Researcher: The target is a YdhG-like domain-containing protein from Haloferacales: MTNSAYYDEELAGELRSAVAGVVTEWPGVAETETFGCPSFTADGTLFAVVATQGLALTQLPDDEKKAFAEAYPTESFAPGERRVDSWVVVPRDAAPDDVDGLVSFLRASYESARGE

The starting minibinder is: SSPLDKMPIDDAIQLIEVFMNRANAGEIEALIRIVRRLLRRARSRRERRELRRLLRVLRRLRRQQ

Predicted starting complex, target first:
């Protein structure tokens, strides 16, 4: 493994492990990689990505994106000139150490990915 | 297969544009394969036009490696 232009294990590995510890117990979740970034899918549909930038939630409904931005400093997934408009990222330095504060938002993204 | 295969095509296009800026030769090849799969799934003229544009850019980047 594997560092990539967007994921450095030394910087983001603790966040990766904390997120994995929460979500891999949920039905249908698998960990994979998206261009070198640890990623989590629900029945094959991506709902979260861990990058050096932080934790990206990829399936949040619009009302949950608003709630997320009220709870955490958030930004677009935009490591350069381009961005993914539908994704919302909490920066790594703003994410809680044990991710407990993020569980409801991880679950919202997960449930949306499953069509629930 | 890739998680991009099961996301909305507009999200996949944006994500590919993010990653291709720093892609190495092997990653460019993987992105080309992904774009070809997305083309088979795309149903709108706009989506197909955007994917064909990405394919042209990726092929240019491959030549430059």
């Amino acid at each position: 493994m594997t560092n990539s232009a967007y994921y450095d294990e030394e910087l983001a590995g603790e966040l990766r492990s904390a997120v994995a510890g929460v979500v891999t117990e949920w039905p249908g979740v698998a960990e994979t990689e998206t261009f070198g970034c640890p990623s989590f899918t629900a029945d094959g549909t991506l709902f979260a990505v861990v990058a050096t930038q932080g934790l990206a939630l990829t399936q949040l409904p619009d009302d949950e994106k608003k709630a997320f931005a009220e709870a955490y400093p958030t930004e677009s997934f935009a490591p350069g000139e381009r961005r993914v408009d539908s994704w919302v990222v909490v920066p790594r330095d703003a994410a809680p150490d044990d991710v407990d504060g993020l569980v409801s938002f991880l679950r919202a993204s997960y449930e949306s990915a499953r069509g629930e | 297969s890739s998680p991009l295969d099961k996301m909305p095509i507009d999200d996949a296009i944006q994500l590919i544009e993010v990653f291709m800026n720093r892609a190495n030769a092997g990653e460019i090849e993987a992105l080309i394969r992904i774009v070809r799969r997305l083309l088979r799934r795309a149903r709108s003229r706009r989506e197909r036009r955007e994917l064909r544009r990405l394919l042209r850019v990726l092929r240019r980047l491959r030549r430059q490696q």

Modeller: All structures and binding effects here are computed, not measured.

Researcher: The first step makes binder edits L4→I in the opening loop, F19→W in helix 1 and I34→V in helix 2. True or false: predicted binding changes very little from the start.

Modeller: True, so the start remains the incumbent. W19 keeps an aromatic ring against target F35 and reaches target T34, but gives up target Y6 and F77. I4 and V34 both lose target F35. Another large aromatic seems tolerable at position 19.

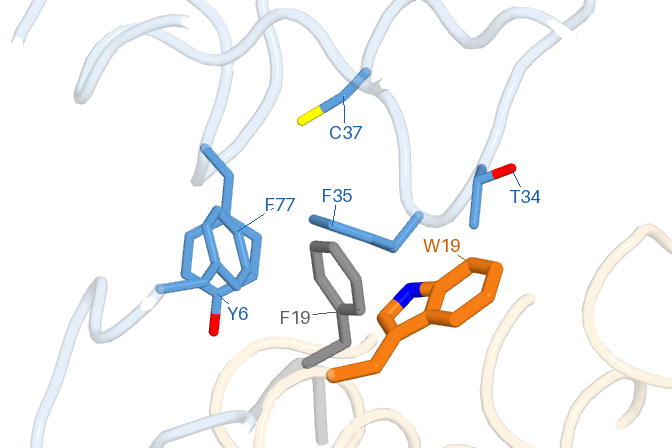
F19→W beside target Y6, T34, F35 and F77, with the old side chain gray, the new one orange and target residues blue. The close-ups each come from a single predicted structure, whose polar contacts are dashed; the text follows the consensus of the predictions, so the two can differ.

Researcher: Are the loop edits P3→S and L4→Y expected to enhance or reduce affinity?

Modeller: They are expected to reduce it greatly. In the incumbent, P3 rests on target L46 and L4 on target F35. The variant cannot be placed reliably, so its contacts are unknown. Losing proline's rigidity and making both positions more polar may unsettle the loop.

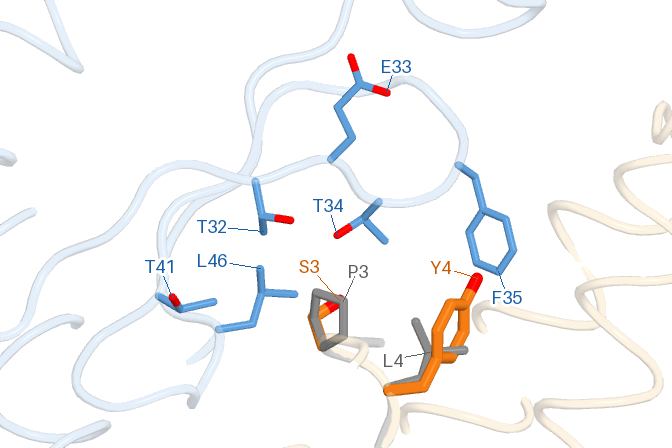
P3→S and L4→Y laid onto the earlier pose, near target T34, F35 and L46.

Researcher: Is it correct that K6→N in the loop, with N21→E in helix 1, outperforms the incumbent?

Modeller: Correct; predicted binding improves, and both edits carry forward. N21 only grazes target R82, whereas E21 lies against it and hydrogen-bonds to the backbone of target E81 and R82. Position 6 moves its hydrogen bond from the backbone of target D43 to that of G44. Glutamate's longer reach may help, though the edits cannot be separated.

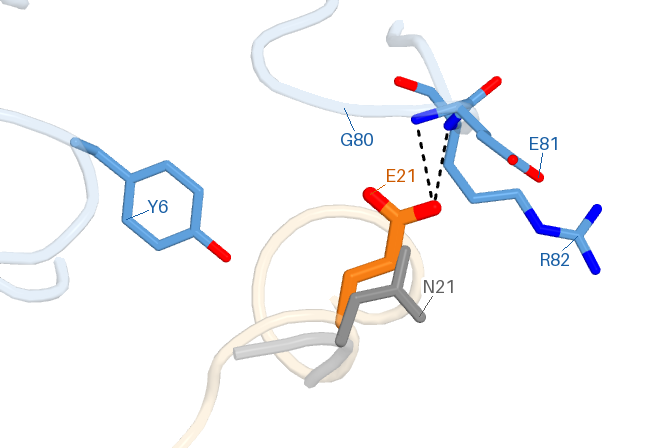
N21→E beside target G80, E81 and R82.

Researcher: True or false: L4→F, with R22→M in helix 1, changes binding very little.

Modeller: False; modelled binding improves, making this the incumbent. L4 by now only brushes target T34, while the larger F4 covers target T34 and F35. M22 keeps arginine's contact with target A5 and Y6 but loses its hydrogen bond to the backbone of target P79. Added nonpolar packing may outweigh that loss.

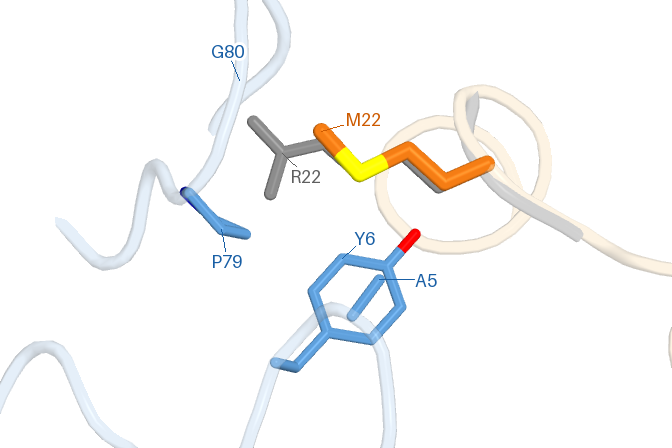
R22→M beside target A5, Y6 and P79.

Researcher: Should we expect L15→M and F19→V, both in helix 1, to raise or lower affinity?

Modeller: The prediction is far lower affinity. M15 retains leucine's contacts with target F77, V84 and W87 and adds F35. But F19 reaches target Y6, T34 and F35, and V19 touches only F35. Valine is probably too short to span this largely aromatic surface.

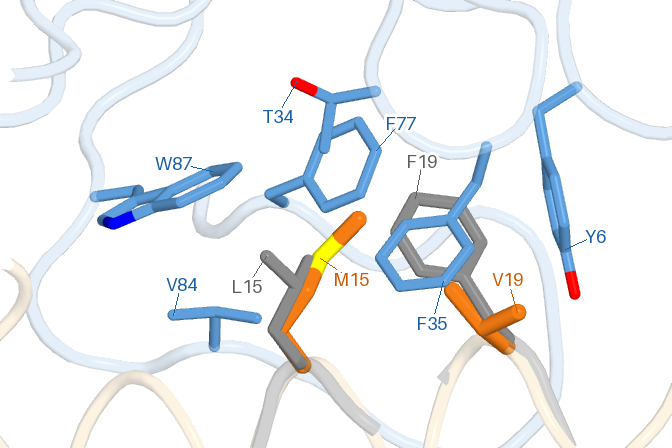
L15→M and F19→V among target Y6, F35, F77 and W87.

Researcher: Does the variant with F4→L and L15→A outperform the incumbent?

Modeller: It does in the prediction, and both edits are kept. L4 holds target T34 but releases F35, and A15 holds target W87 but releases F77 and V84. Meanwhile, binder F19 gains target F77 and W87, and binder M7 gains target W87. A small residue at 15 may let its neighbours settle closer.

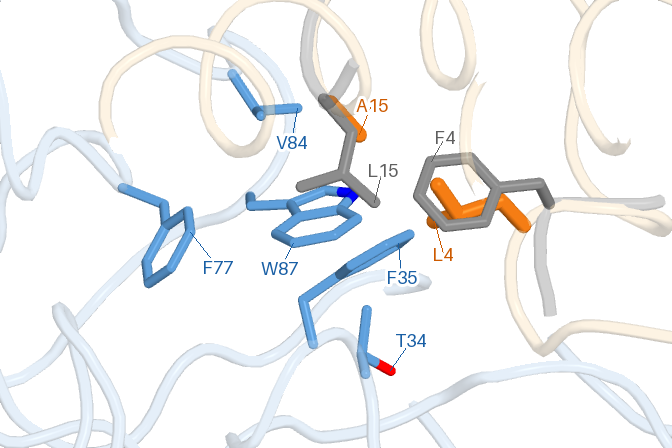
L15→A and F4→L with target T34, F35, F77 and W87.

Researcher: True or false: D11→Y and E21→K in helix 1, with A30→V in helix 2, make little difference.

Modeller: False; predicted binding deteriorates sharply. The binder adopts another pose, with Y11 on target T34 and L46 and K21 on target W87. Gone are D11's hydrogen bond to target S86, E21's bonds to the target backbone and A30's contact with target F35. Those polar links may help set the orientation.

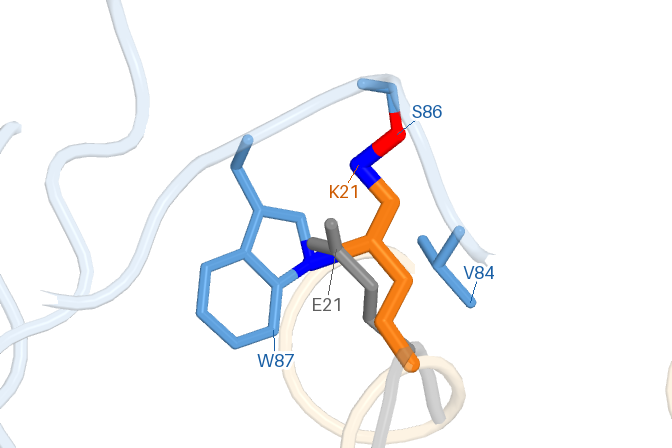
E21→K near target V84, S86 and W87, with the old binder laid onto the new pose.

Researcher: Is D11→E with F19→I expected to be affinity-enhancing or affinity-reducing?

Modeller: Expected to be strongly reducing. E11 hydrogen-bonds to target W87 instead of S86. Where F19 spans target Y6, T34, F35, F77 and W87, I19 keeps only F35. As with valine, hydrophobicity without a broad ring appears insufficient, although the edit at 11 may share the cost.

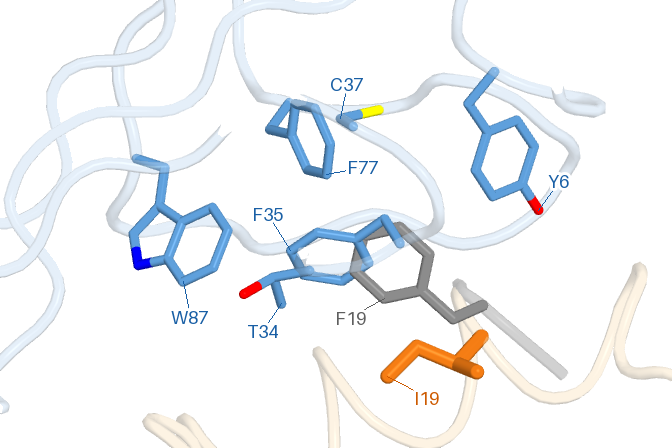
F19→I among target Y6, T34, F35, F77 and W87.

Researcher: Is it correct that A15→Q, E17→W and E21→N, all in helix 1, beat the incumbent?

Modeller: Incorrect; the variant is predicted to bind far less well, and has no dependable pose. The incumbent has A15 against target W87, a salt bridge from E17 to target R82, and E21 bonded to the target backbone. Crowding at 15 or losing the acidic groups could matter.

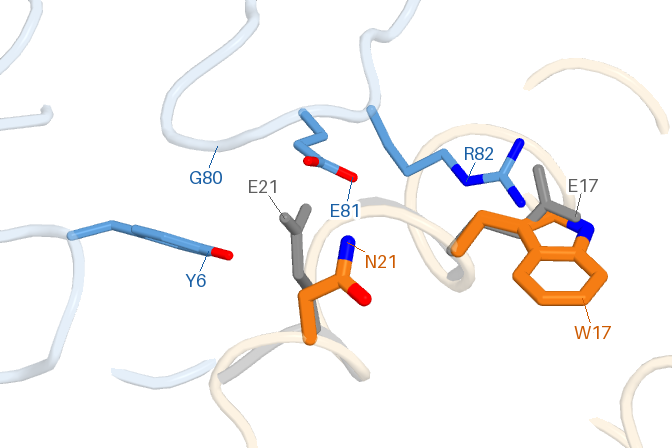
E21→N and E17→W laid onto the earlier pose, near target G80, E81 and R82.

Researcher: True or false: D11→Y and Q14→K in helix 1 leave binding much as it is.

Modeller: False; computed binding falls steeply, and the placement is uncertain. D11 ordinarily hydrogen-bonds to target S86, and Q14 to both the side chain and backbone of target D85. A bulky ring and a lysine may be unable to reproduce that geometry, even though lysine's charge opposes that of target D85.

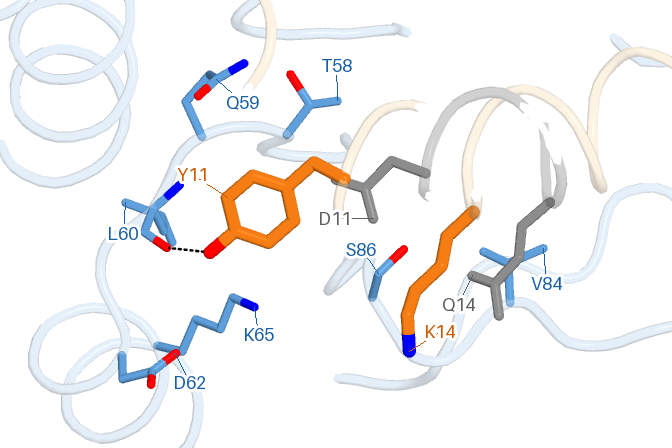
Q14→K and D11→Y with target Q59, D62, V84 and S86.

Researcher: Would N6→H with E21→P be expected to strengthen or weaken binding?

Modeller: It is expected to weaken it greatly. H6 leans on target T45 in place of asparagine's hydrogen bond to target G44. P21 makes no lasting contact, abandoning target G80, E81 and R82. Proline may also distort the helix, and binder A30 and I34 both lose target F35.

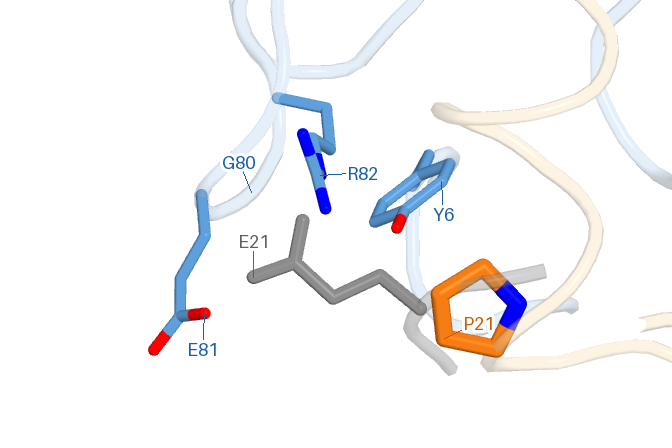
E21→P beside target G80, E81 and R82.

Researcher: Is it fair to say that D11→E, with its helix neighbour A12→G, outperforms the incumbent?

Modeller: No, it underperforms in the prediction. E11 again trades target S86 for W87, and binder M7 loses its contact with that tryptophan. Neither residue at 12 steadily touches the target. Glutamate's extra length may misplace the acid, or glycine may loosen the helix.

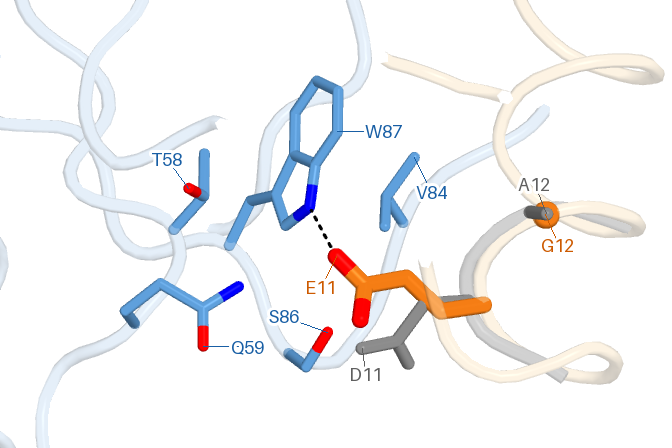
D11→E and A12→G near target V84, S86 and W87.

Researcher: True or false: M22→K, with I28→T in helix 2 and L61→R in helix 3, hardly alters binding.

Modeller: False; predicted binding improves, and all three edits join the incumbent. K22 sits on target A5 and Y6 just as methionine does, while positions 28 and 61 have no stable contact before or after. Binder V18 gains packing against target Y6, but the contacts do not clearly explain the improvement.

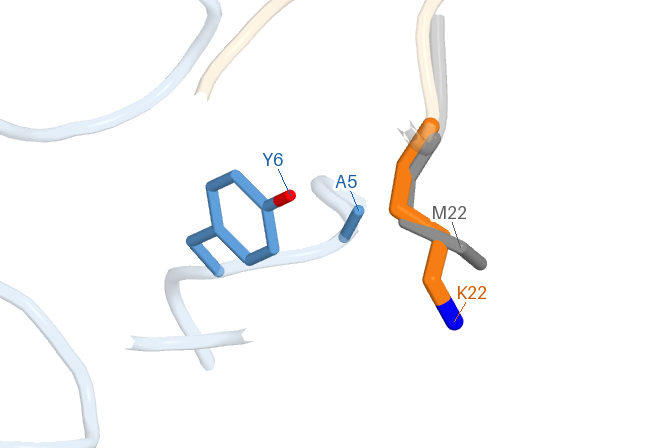
M22→K beside target A5 and Y6.

Researcher: Are L4→F, E17→Y and K22→D expected to enhance or reduce affinity?

Modeller: Expected to reduce it. F4 adds target F35, Y17 stays on target R82, and D22 adds hydrogen bonds to target S4 and A5. However, binder M7, E21 and A30 lose target L46, G80 and F35, respectively. The local gains may come at the expense of the wider fit.

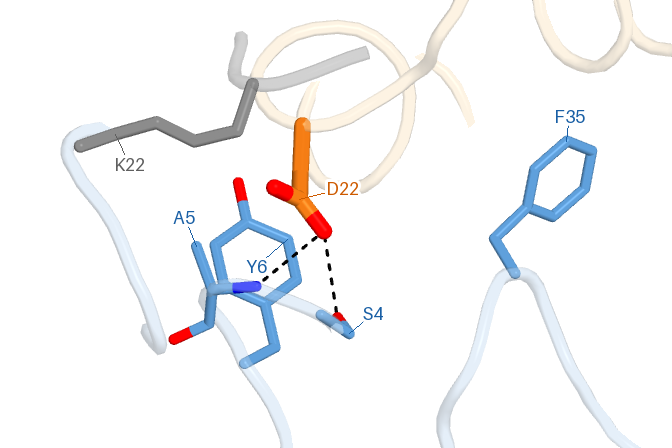
K22→D beside target S4, A5 and Y6.

Researcher: Is it correct that F19→I, with L31→F in helix 2, binds better than the incumbent?

Modeller: Incorrect; modelled binding is far poorer. I19 again keeps only target F35 from phenylalanine's broad footprint, and F31 loses leucine's contact with that same residue. Binder N6 also loses its bond to target G44. The recurring pattern points to a need for a ring at 19, though no step isolates it.

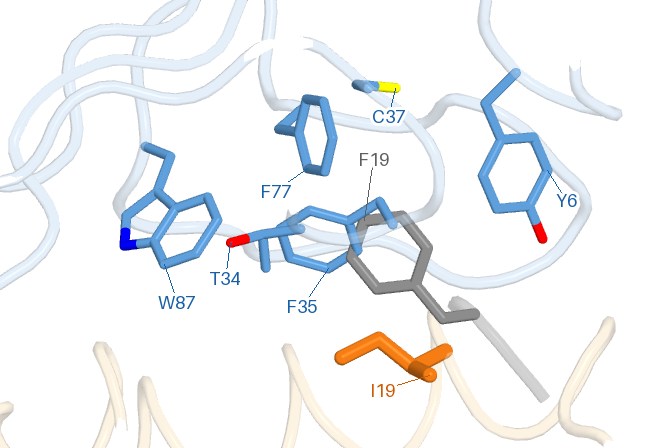
F19→I with target Y6, F35, F77 and W87.

Researcher: True or false: M7→W in the loop, with K22→I, changes binding very little.

Modeller: False; predicted binding deteriorates badly, and no reliable pose emerges. In the incumbent, M7 lies against target L46 and W87, and K22 against target A5 and Y6. Both are flexible and unbranched, so bulky tryptophan or branched isoleucine might fit poorly.

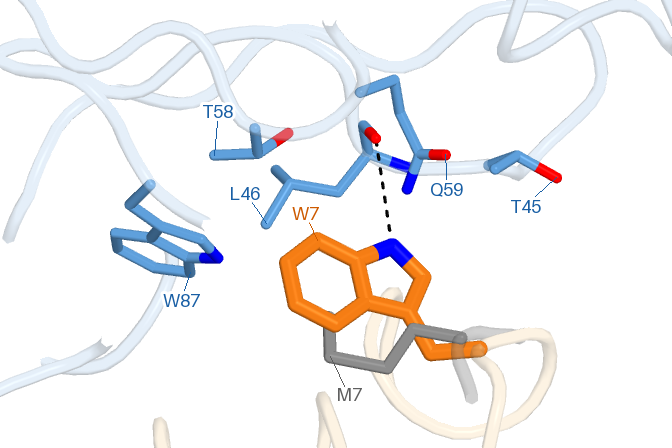
M7→W near target T45, L46 and W87.

Researcher: Should N6→H, Q14→L and E21→D raise or lower affinity?

Modeller: They are expected to lower it greatly, with the new contacts unresolved. The original residues hydrogen-bond to target G44, D85 and E81, respectively. Leucine's side chain cannot form such bonds, aspartate may fall short, and histidine may not match asparagine's geometry.

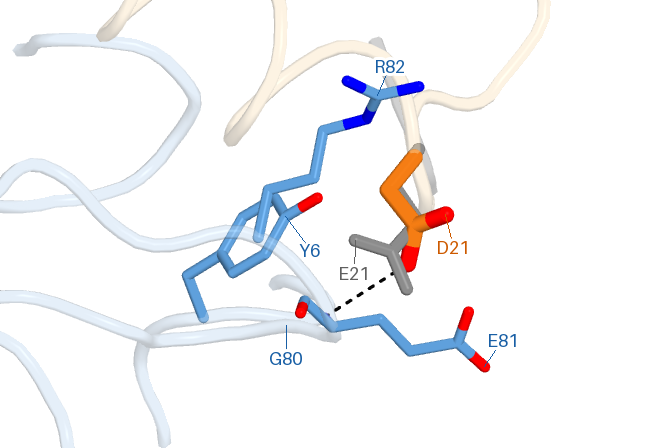
E21→D beside target G80, E81 and R82.

Researcher: Does A12→G with K22→R outperform the incumbent?

Modeller: No; predicted binding is on par, and the incumbent stays. R22 preserves lysine's packing against target A5 and Y6, and position 12 still makes no steady contact. Glycine seems tolerated here, which suggests that D11→E is the costlier half of their earlier pairing.

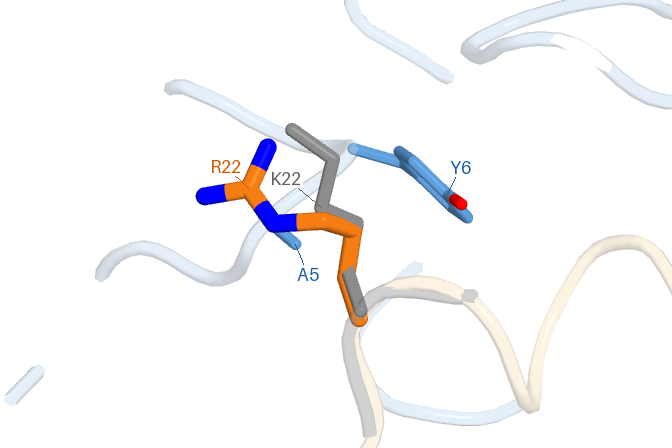
K22→R beside target A5 and Y6.

Researcher: Which design ranks best overall?

Modeller: The one carrying K6→N, L15→A, N21→E, R22→K, I28→T and L61→R. It is predicted to bind far better than the start, with a confidently modelled interface.

Its sequence is: SSPLDNMPIDDAIQAIEVFMEKANAGETEALIRIVRRLLRRARSRRERRELRRLLRVLRRRRRQQ

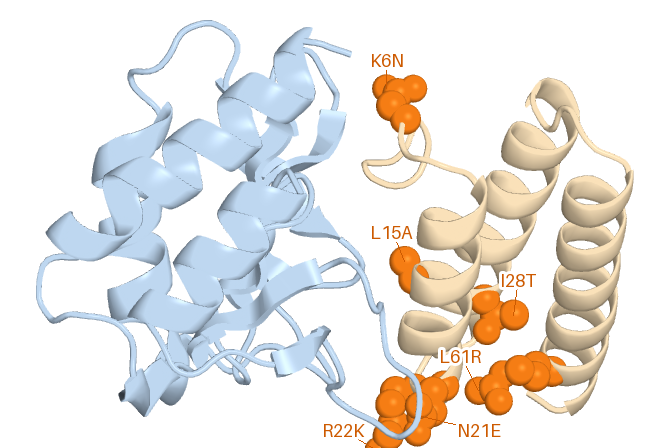
The final complex, with the target pale blue, the binder pale orange and side chains that differ from the start as orange spheres.

Researcher: What does this target want from a binder?

Modeller: The edits come in groups, so preferences at single positions are inferences. The predictions favor a large aromatic at binder position 19, where phenylalanine spans target Y6, T34, F35, F77 and W87, supported by nonpolar V18 and a small A15. In the binder's loop, P3 and flexible M7 cover target L46, with M7 also reaching target W87. Binder E27, A30, L31 and I34 gather around target F35.

Around that core, they favor polar side chains of suitable length: D11 for target S86, Q14 for target D85, N6 for the backbone of target G44, and E21 for the backbone of target E81, despite the nearby like charge. Binder E17 rests on target R82, and a long, unbranched residue at 22, such as lysine, arginine or methionine, suits target A5 and Y6.

They disfavor variants with valine or isoleucine at 19, glutamate or tyrosine at 11, tryptophan at 7, serine at 3 paired with tyrosine at 4, or replacements for Q14 and E21.